The starting design is a nanobody modelled against a cyclic nucleotide-binding domain protein from Leptospira borgpetersenii.

Target: MNEIRDSNSWKALAESRHFRGLTSHQITQLELIMTLHKVNAGSILVKEKEFYGDAYIIRSGKVNVYQEGNLLAELTDGDFVGEIYNISKSFVSNYTFQAEIDTELYSIQQNDLIDYVKKNPGVYMRMNTVYS

Starting nanobody: QVQLQESGGGLVQAGGSLRLSCAASGTILSINDMGWYRQAPGKQREWVAGILYIGVTDYADFVKGRFTISRDNAKNTVFLQMNSLKPEDTAVYYCNRLVLGAGFIPIPWGKGTQVTVSS

The predicted pose of the binder on its target:
């Protein structure tokens, strides 16, 4: 697994819908807790009816969202993979998230996200307002 | 099925206060991160305040210092204390859960509660 910290992907991510309102300091602090992953096309990232707790953000690629085998949505650069209704809990997934093409993801461990949000509550709240 | 119910709105003079409540059937509300939103006539619904299950709170800049969000998990209830109200706070106020990621099956919005602030 490769970590990539200095690339044009941060500029694209900063312009995306979840991060557009964040200051450069807020983004920089968030990237310190991110780990880059590369997954092949067809990889199952989160499986329906299974627990997950880490946050995943698409750096580049395409992730399909299925429920009971039906395609519901397509996610791309800057989108979150999964659902978080309570930052401190793991959830059983309602959907399968599967890479359609070779995809690069940032992951954030749950405890690191909690610590970040306690220090930067506005960042988390603003990311969530996209879904209202 | 979960139904959200907002209450506590009304007509108030500028500078006045109101306390809004958000209740839901079941226990889903008490374990979710929650937010307050508002919608003025002719405008899009906008986020006002949020409270996480772990107690972290934050506010939109236009209400910071005037509004306070809180929760009582035992009563499955979230509150919005609104002080120093201004005419521009006039809107229908709604609660709903915060979701980071793909929330394709949202809790349906409630009817909201009207807040009207006269000058």
């Amino acid at each position: 697994m490769n970590e990539i910290r200095d690339s044009n992907s941060w500029k694209a991510l900063a312009e995306s819908r979840h991060f557009r309102g964040l200051t450069s300091h807020q983004i920089t602090q968030l990237e310190l807790i991110m780990t880059l992953h590369k997954v092949n096309a067809g990889s199952i990232l989160v499986k329906e009816k299974e627990f997950y707790g880490d946050a995943y953000i698409i750096r580049s690629g395409k992730v399909n969202v299925y429920q009971e085998g039906n395609l519901l949505a397509e996610l791309t650069d800057g989108d979150f993979v999964g659902e978080i209704y309570n930052i401190s809990k793991s959830f059983v997934s309602n959907y399968t998230f599967q890479a359609e093409i070779d995809t690069e993801l940032y992951s954030i461990q749950q405890n690191d996200l909690i610590d970040y949000v306690k220090k930067n509550p506005g960042v988390y709240m603003r990311m969530n307002t996209v879904y209202s | 099925q979960v139904q959200l119910q907002e209450s506590g709105g009304g007509l108030v003079q500028a500078g006045g206060s109101l306390r809004l409540s958000c209740a839901a059937s079941g226990t889903i509300l008490s374990i979710n991160d929650m937010g307050w939103y508002r919608q003025a006539p002719g405008k899009q619904r906008e986020w006002v305040a949020g409270i996480l299950y772990i107690g972290v709170t934050d506010y939109a800049d236009f209400v910071k210092g005037r509004f306070t969000i809180s929760r009582d998990n035992a009563k499955n209830t979230v509150f919005l204390q609104m002080n120093s109200l201004k005419p521009e706070d006039t809107a229908v106020y709604y609660c709903n859960r915060l979701v980071l990621g793909a929330g394709f099956i949202p809790i349906p919005w409630g009817k909201g509660t009207q807040v009207t602030v006269s000058s």

Numbering is sequential along each chain and follows no antibody scheme. All three binding loops reach the target. In CDR1, D33 hydrogen-bonds to the backbone of target Y85 and I87. CDR2 lies against a helical patch around target P121 and M125. In CDR3, L100 nestles among target F80, I84, Y124 and M127, while F104 covers target V65, A73 and Y95.

All structures and changes in binding here come from computation, with no measurement to confirm them. Each variant is made from and compared with the best design so far, and only predicted improvements carry forward.

## Variant 1: position 102

What does A102P do in CDR3? Computed binding stays about the same. Proline gains contact with target L75 and E83 but, lacking an amide hydrogen, loses alanine's backbone hydrogen bond to target G82. The two effects may cancel.

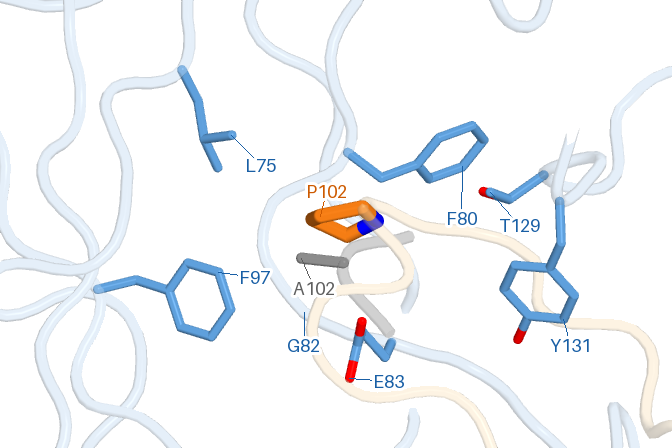
A102P near target L75, G82 and F97, with the old side chain gray, the new one orange and the target blue. These views use one predicted model apiece and draw its polar contacts as dashes; some don't hold up in repeat predictions, and the text doesn't count them.

## Variant 2: position 58

How does D58F fare in CDR2? It is predicted to bind more tightly and becomes the best design so far. Phenylalanine gives up a hydrogen bond to target G122 but stays against target P121 and M125, which gain contacts with framework W47 and Y37, respectively. This nonpolar patch probably suits a ring better than a charge.

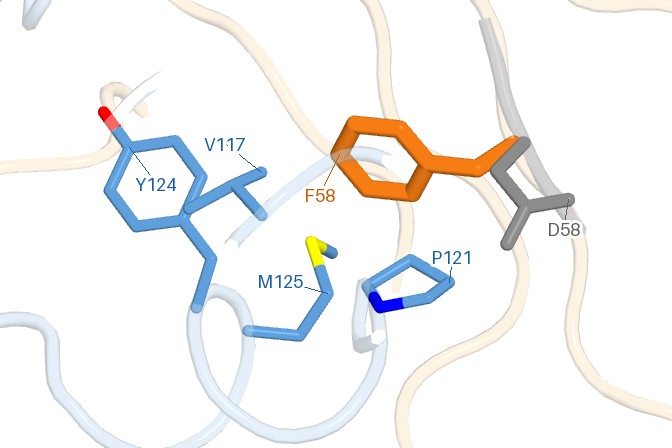
D58F beside target P121 and M125, with the old binder laid onto the new pose.

## Variant 3: late CDR3

What follows from I105L/P106G/I107G? Computed binding goes down sharply. Position 105 still touches target Y95, but position 107 loses target T129. Two adjacent glycines may loosen the loop, though no mutation's effect is isolated.

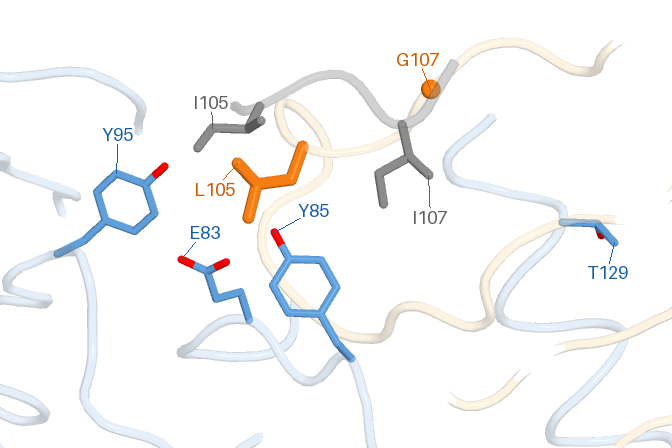
I105L and I107G with target Y95 and T129.

## Variant 4: positions 33 and 104

What happens with D33N/F104P? The nanobody is far less likely to bind, by the model, which cannot place it reliably. D33 had hydrogen-bonded to target Y85, I87 and Y124, and F104 had covered target V65, A73, Y95 and F97. Losing either the charge or the aromatic ring could be responsible.

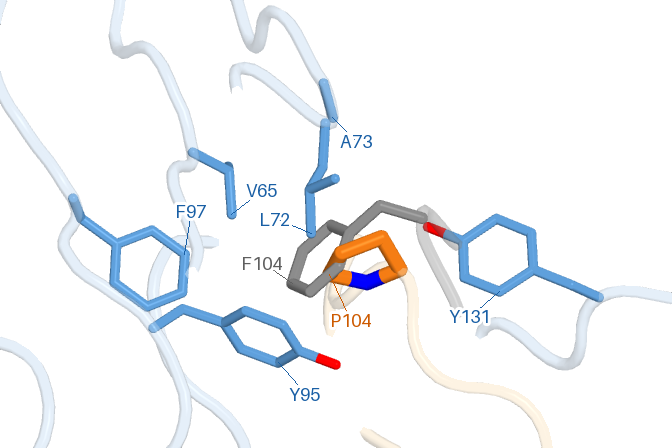
F104P with target V65, A73 and Y95.

## Variant 5: along CDR3

How about A102P/I105L/P106G? This combination is expected to enhance affinity, and all three mutations carry forward. P102 adds target F97 to alanine's contact with target L75, L105 shifts from target Y95 to E83, and G106 grazes target V130. Since A102P alone changed little in the starting design, the gain may depend on stiffening one part of the loop while freeing another.

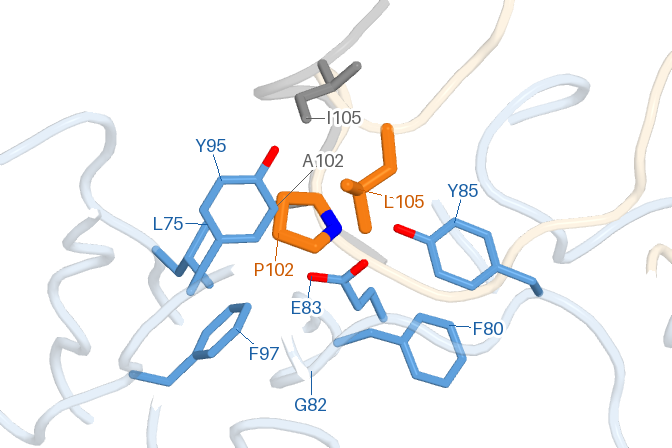
A102P and I105L among target L75, E83, Y95 and F97.

## Variant 6: all three loops

What does G35Y/I54V/R97K do? It is predicted to destabilize the complex greatly. Y35 presses against target Y124 and M125 while framework Y37 loses its contacts with the side chains there and nearby, at target M125 and N128, suggesting crowding. Positions 54 and 97 only skim the target before and after.

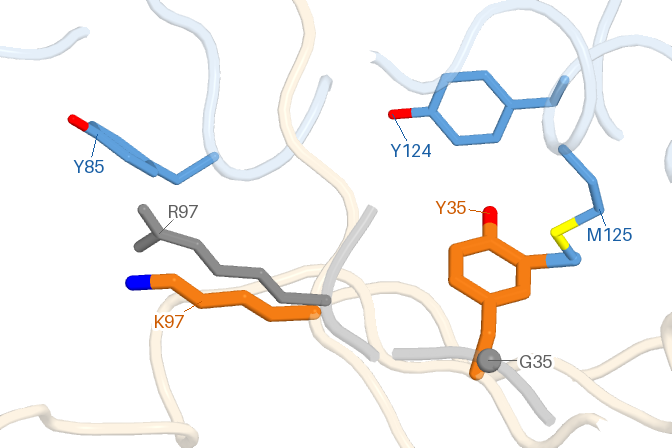
G35Y and R97K near target Y85, Y124 and M125.

## Variant 7: two phenylalanines

How does CDR3 respond to L100F/L105F? The variant is predicted to bind much more weakly. F100 keeps most of leucine's neighbors and reaches target L113, and F105 adds target Y95. However, framework Y37 and R45 lose target Y131, so the larger rings may shift how the nanobody sits.

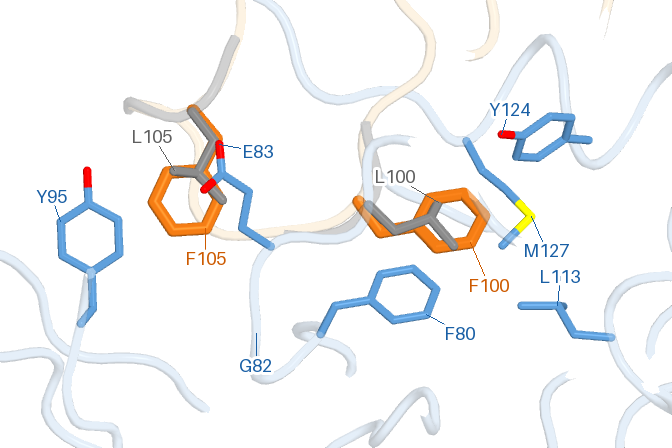
L100F and L105F with target F80, Y95 and L113.

## Variant 8: position 99

What comes of V99D in CDR3? Computed binding goes down. The backbone hydrogen bonds to target T129 survive, but valine's packing against target Y85 disappears. A carboxylate is probably a poorer partner for that ring.

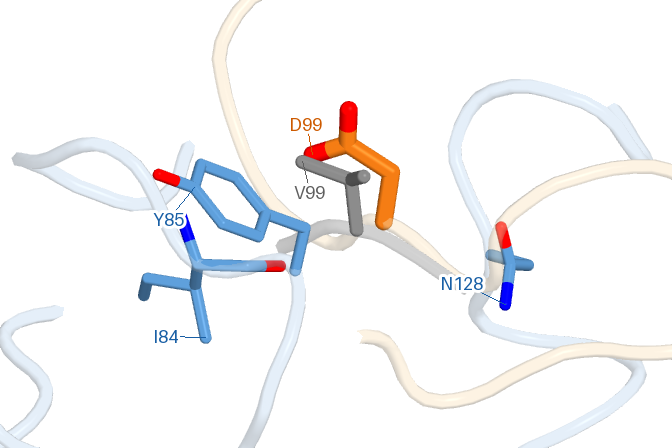
V99D beside target I84, Y85 and N128.

## Variant 9: positions 33 and 100

Where does D33V/L100W lead? By the model, binding becomes far less likely, and no dependable arrangement emerges. Valine cannot make aspartate's side-chain hydrogen bonds to target I87 and Y124, and tryptophan may overfill leucine's pocket by target F80 and M127. Either could explain the result.

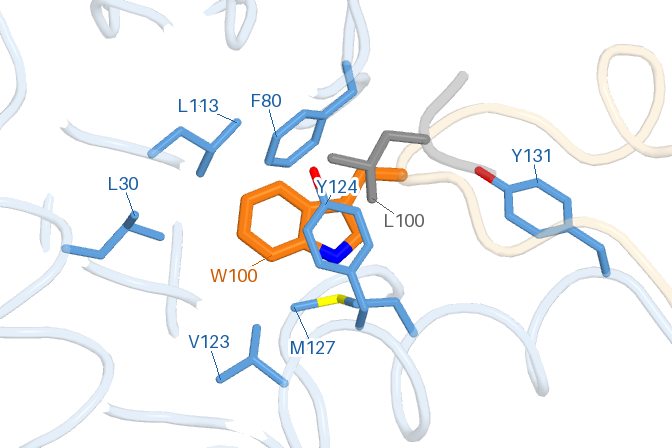
L100W among target F80, L113, Y124 and M127.

## Variant 10: position 31

What is the effect of I31V in CDR1? Predicted binding is essentially unchanged, so I31 stays. Both residues hydrogen-bond to target N86 through their own backbone, which probably makes the lost carbon unimportant.

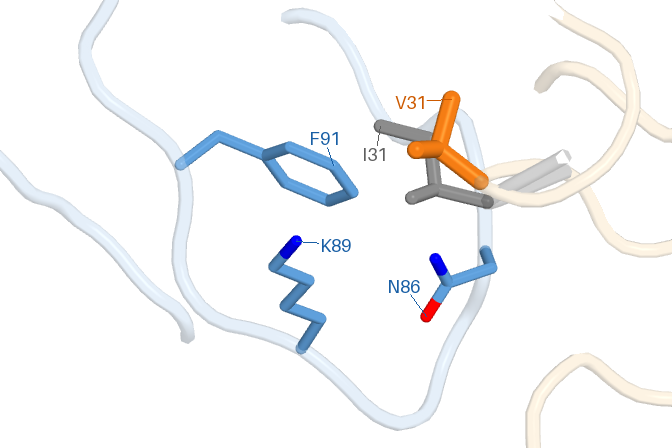
I31V near target N86, K89 and F91.

## Variant 11: CDR2 and CDR3

How does F58E/P102Y/I107N fare? It is expected to reduce affinity greatly. E58 hydrogen-bonds to the target backbone but leaves target P121, and framework Y37 loses target M125. Y102 trades target L75 for V65, A73 and Y95, while position 107 remains peripheral. Returning a charge to position 58 plausibly contributes to the drop.

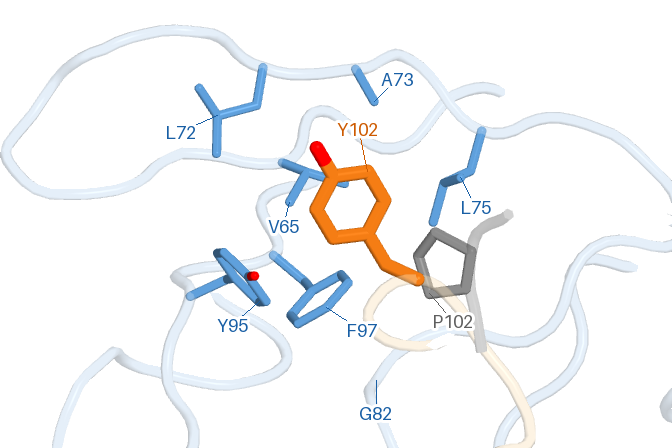
P102Y among target V65, A73, Y95 and F97.

## Variant 12: positions 33 and 105

What about D33H/L105S? The model finds it much less likely to bind and gives no trustworthy placement. Histidine may not fit aspartate's hydrogen-bonding site by target I87 and Y124, and serine offers less surface than leucine to target E83.

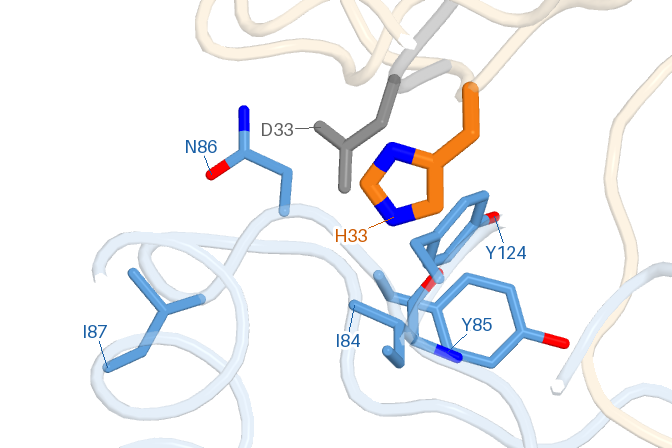
D33H with target Y85, N86, I87 and Y124.

## Variant 13: three CDR3 side chains

What does R97Y/G101L/F104W change? Computed binding goes down. Position 97 still makes little contact, W104 keeps phenylalanine's partners, and L101 exchanges a backbone hydrogen bond to target T129 for one to H18 while meeting target E83 and Y85. Framework contacts with target N128 and Y131 disappear, perhaps displaced by the added bulk.

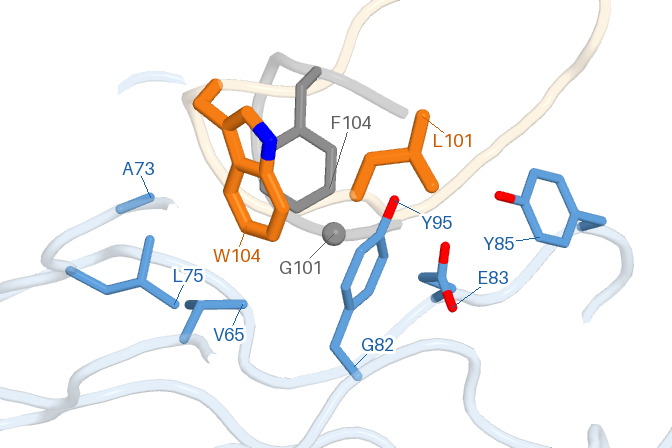
F104W and G101L near target V65, E83, Y85 and Y95.

## Variant 14: positions 33 and 107

What happens with D33G/I107S? It is predicted to bind more weakly. G33 retains the backbone hydrogen bond with target Y85 but loses the bonds to target I87 and Y124. Position 107 only brushes the target either way, so the missing aspartate is the likelier cause.

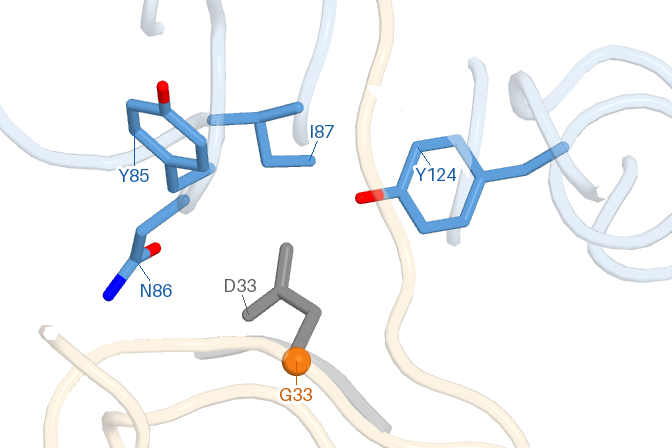
D33G beside target Y85, I87 and Y124.

## Variant 15: position 98

How does L98F play out in CDR3? Computed binding falls steeply. Like leucine, the ring touches target Y124, M125 and N128, but binder F58 loses target M125 and binder L100 loses target Y124. The larger residue appears to disturb its neighbors' packing.

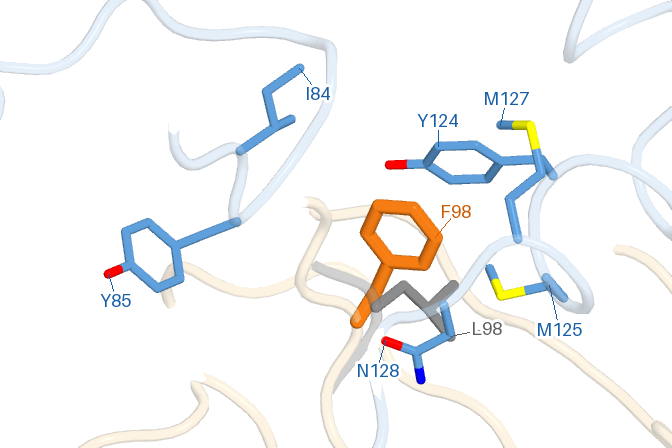
L98F among target Y124, M125 and N128.

## Variant 16: one mutation per loop

What follows from I31Y/L52V/G106Y? A large loss of affinity is expected. Y31 keeps the backbone bond to target N86, but the shorter V52 no longer reaches target I87. Y106 engages target N128 and Y131, while framework Y37 parts from target M125. The losses may outweigh these new contacts.

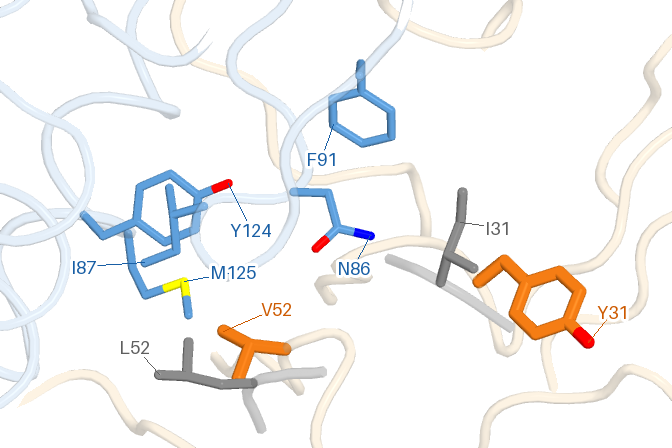
I31Y and L52V with target N86, I87 and Y124.

## Variant 17: positions 101 and 102

What comes of G101S/P102Y in CDR3? The pair is predicted to destabilize the complex. S101 loses glycine's backbone hydrogen bond to target T129, and Y102 swaps target F97 for V65. Glycine and proline may support a turn that their replacements adopt less easily.

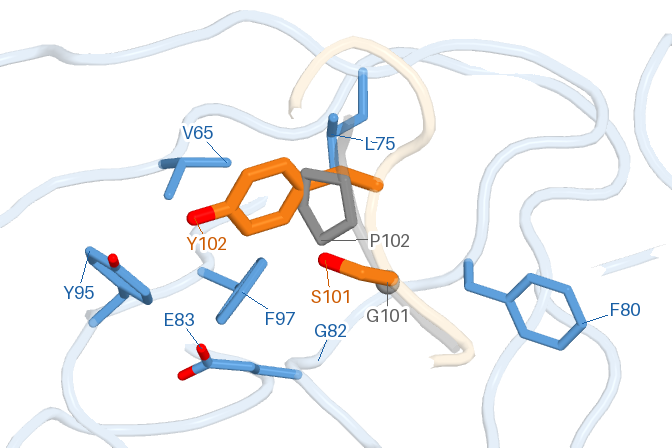
G101S and P102Y near target V65, L75, G82 and F97.

## Variant 18: positions 105 and 107

What does L105I/I107G do in CDR3? Computed binding goes up, and both mutations are kept. Position 105 stays against target E83, position 107 gives up a faint contact with target V130, and binder F104 gains target L72. These small shifts do not clearly explain the gain. I107G was also part of variant 3, so the rest of the loop seems to matter.

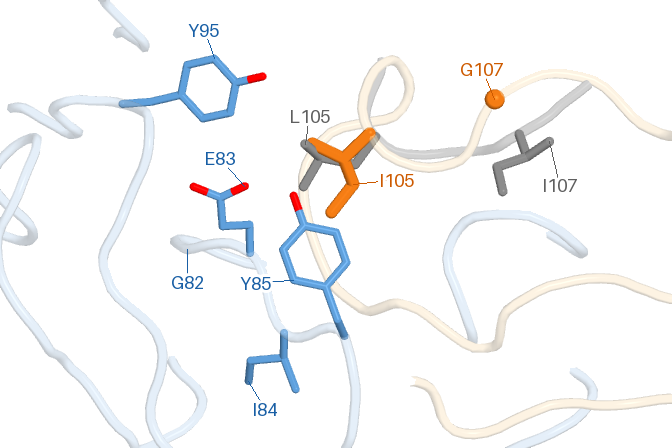
L105I and I107G with target E83, Y85 and Y95.

## What this target wants

Variant 18 is the best design overall and is predicted to bind far more tightly than the start. It carries D58F/A102P/P106G/I107G, with position 105 back at isoleucine.

Final nanobody: QVQLQESGGGLVQAGGSLRLSCAASGTILSINDMGWYRQAPGKQREWVAGILYIGVTFYADFVKGRFTISRDNAKNTVFLQMNSLKPEDTAVYYCNRLVLGPGFIGGPWGKGTQVTVSS

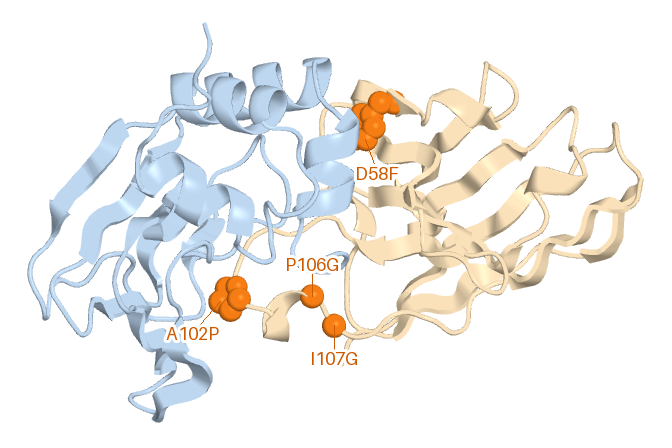
The whole final complex, with the target pale blue, the binder pale orange and side chains that differ from the start as orange spheres.

The predictions favor aspartate at binder position 33, hydrogen-bonded to target Y85, I87 and Y124. Every variant replacing it fares worse, though each also carries another mutation. At position 58 they favor phenylalanine over an acidic residue, joining framework Y37 and W47 around target P121 and M125.

In CDR3, they favor nonpolar side chains of fitting size: L98 against target Y124 and M125, V99 on target Y85, L100 in the pocket by target F80, and F104 over target V65 and A73. They also favor G101 and P102 with glycines at 106 and 107, a pattern supported only in combination.

The changes to avoid, by these predictions, are a negative charge at 99, an aromatic ring at 98 and, less certainly, extra bulk at 35 or 100 to 102. Larger side chains often gain local contacts while the nanobody loses others, especially between its framework and target M125, N128 and Y131.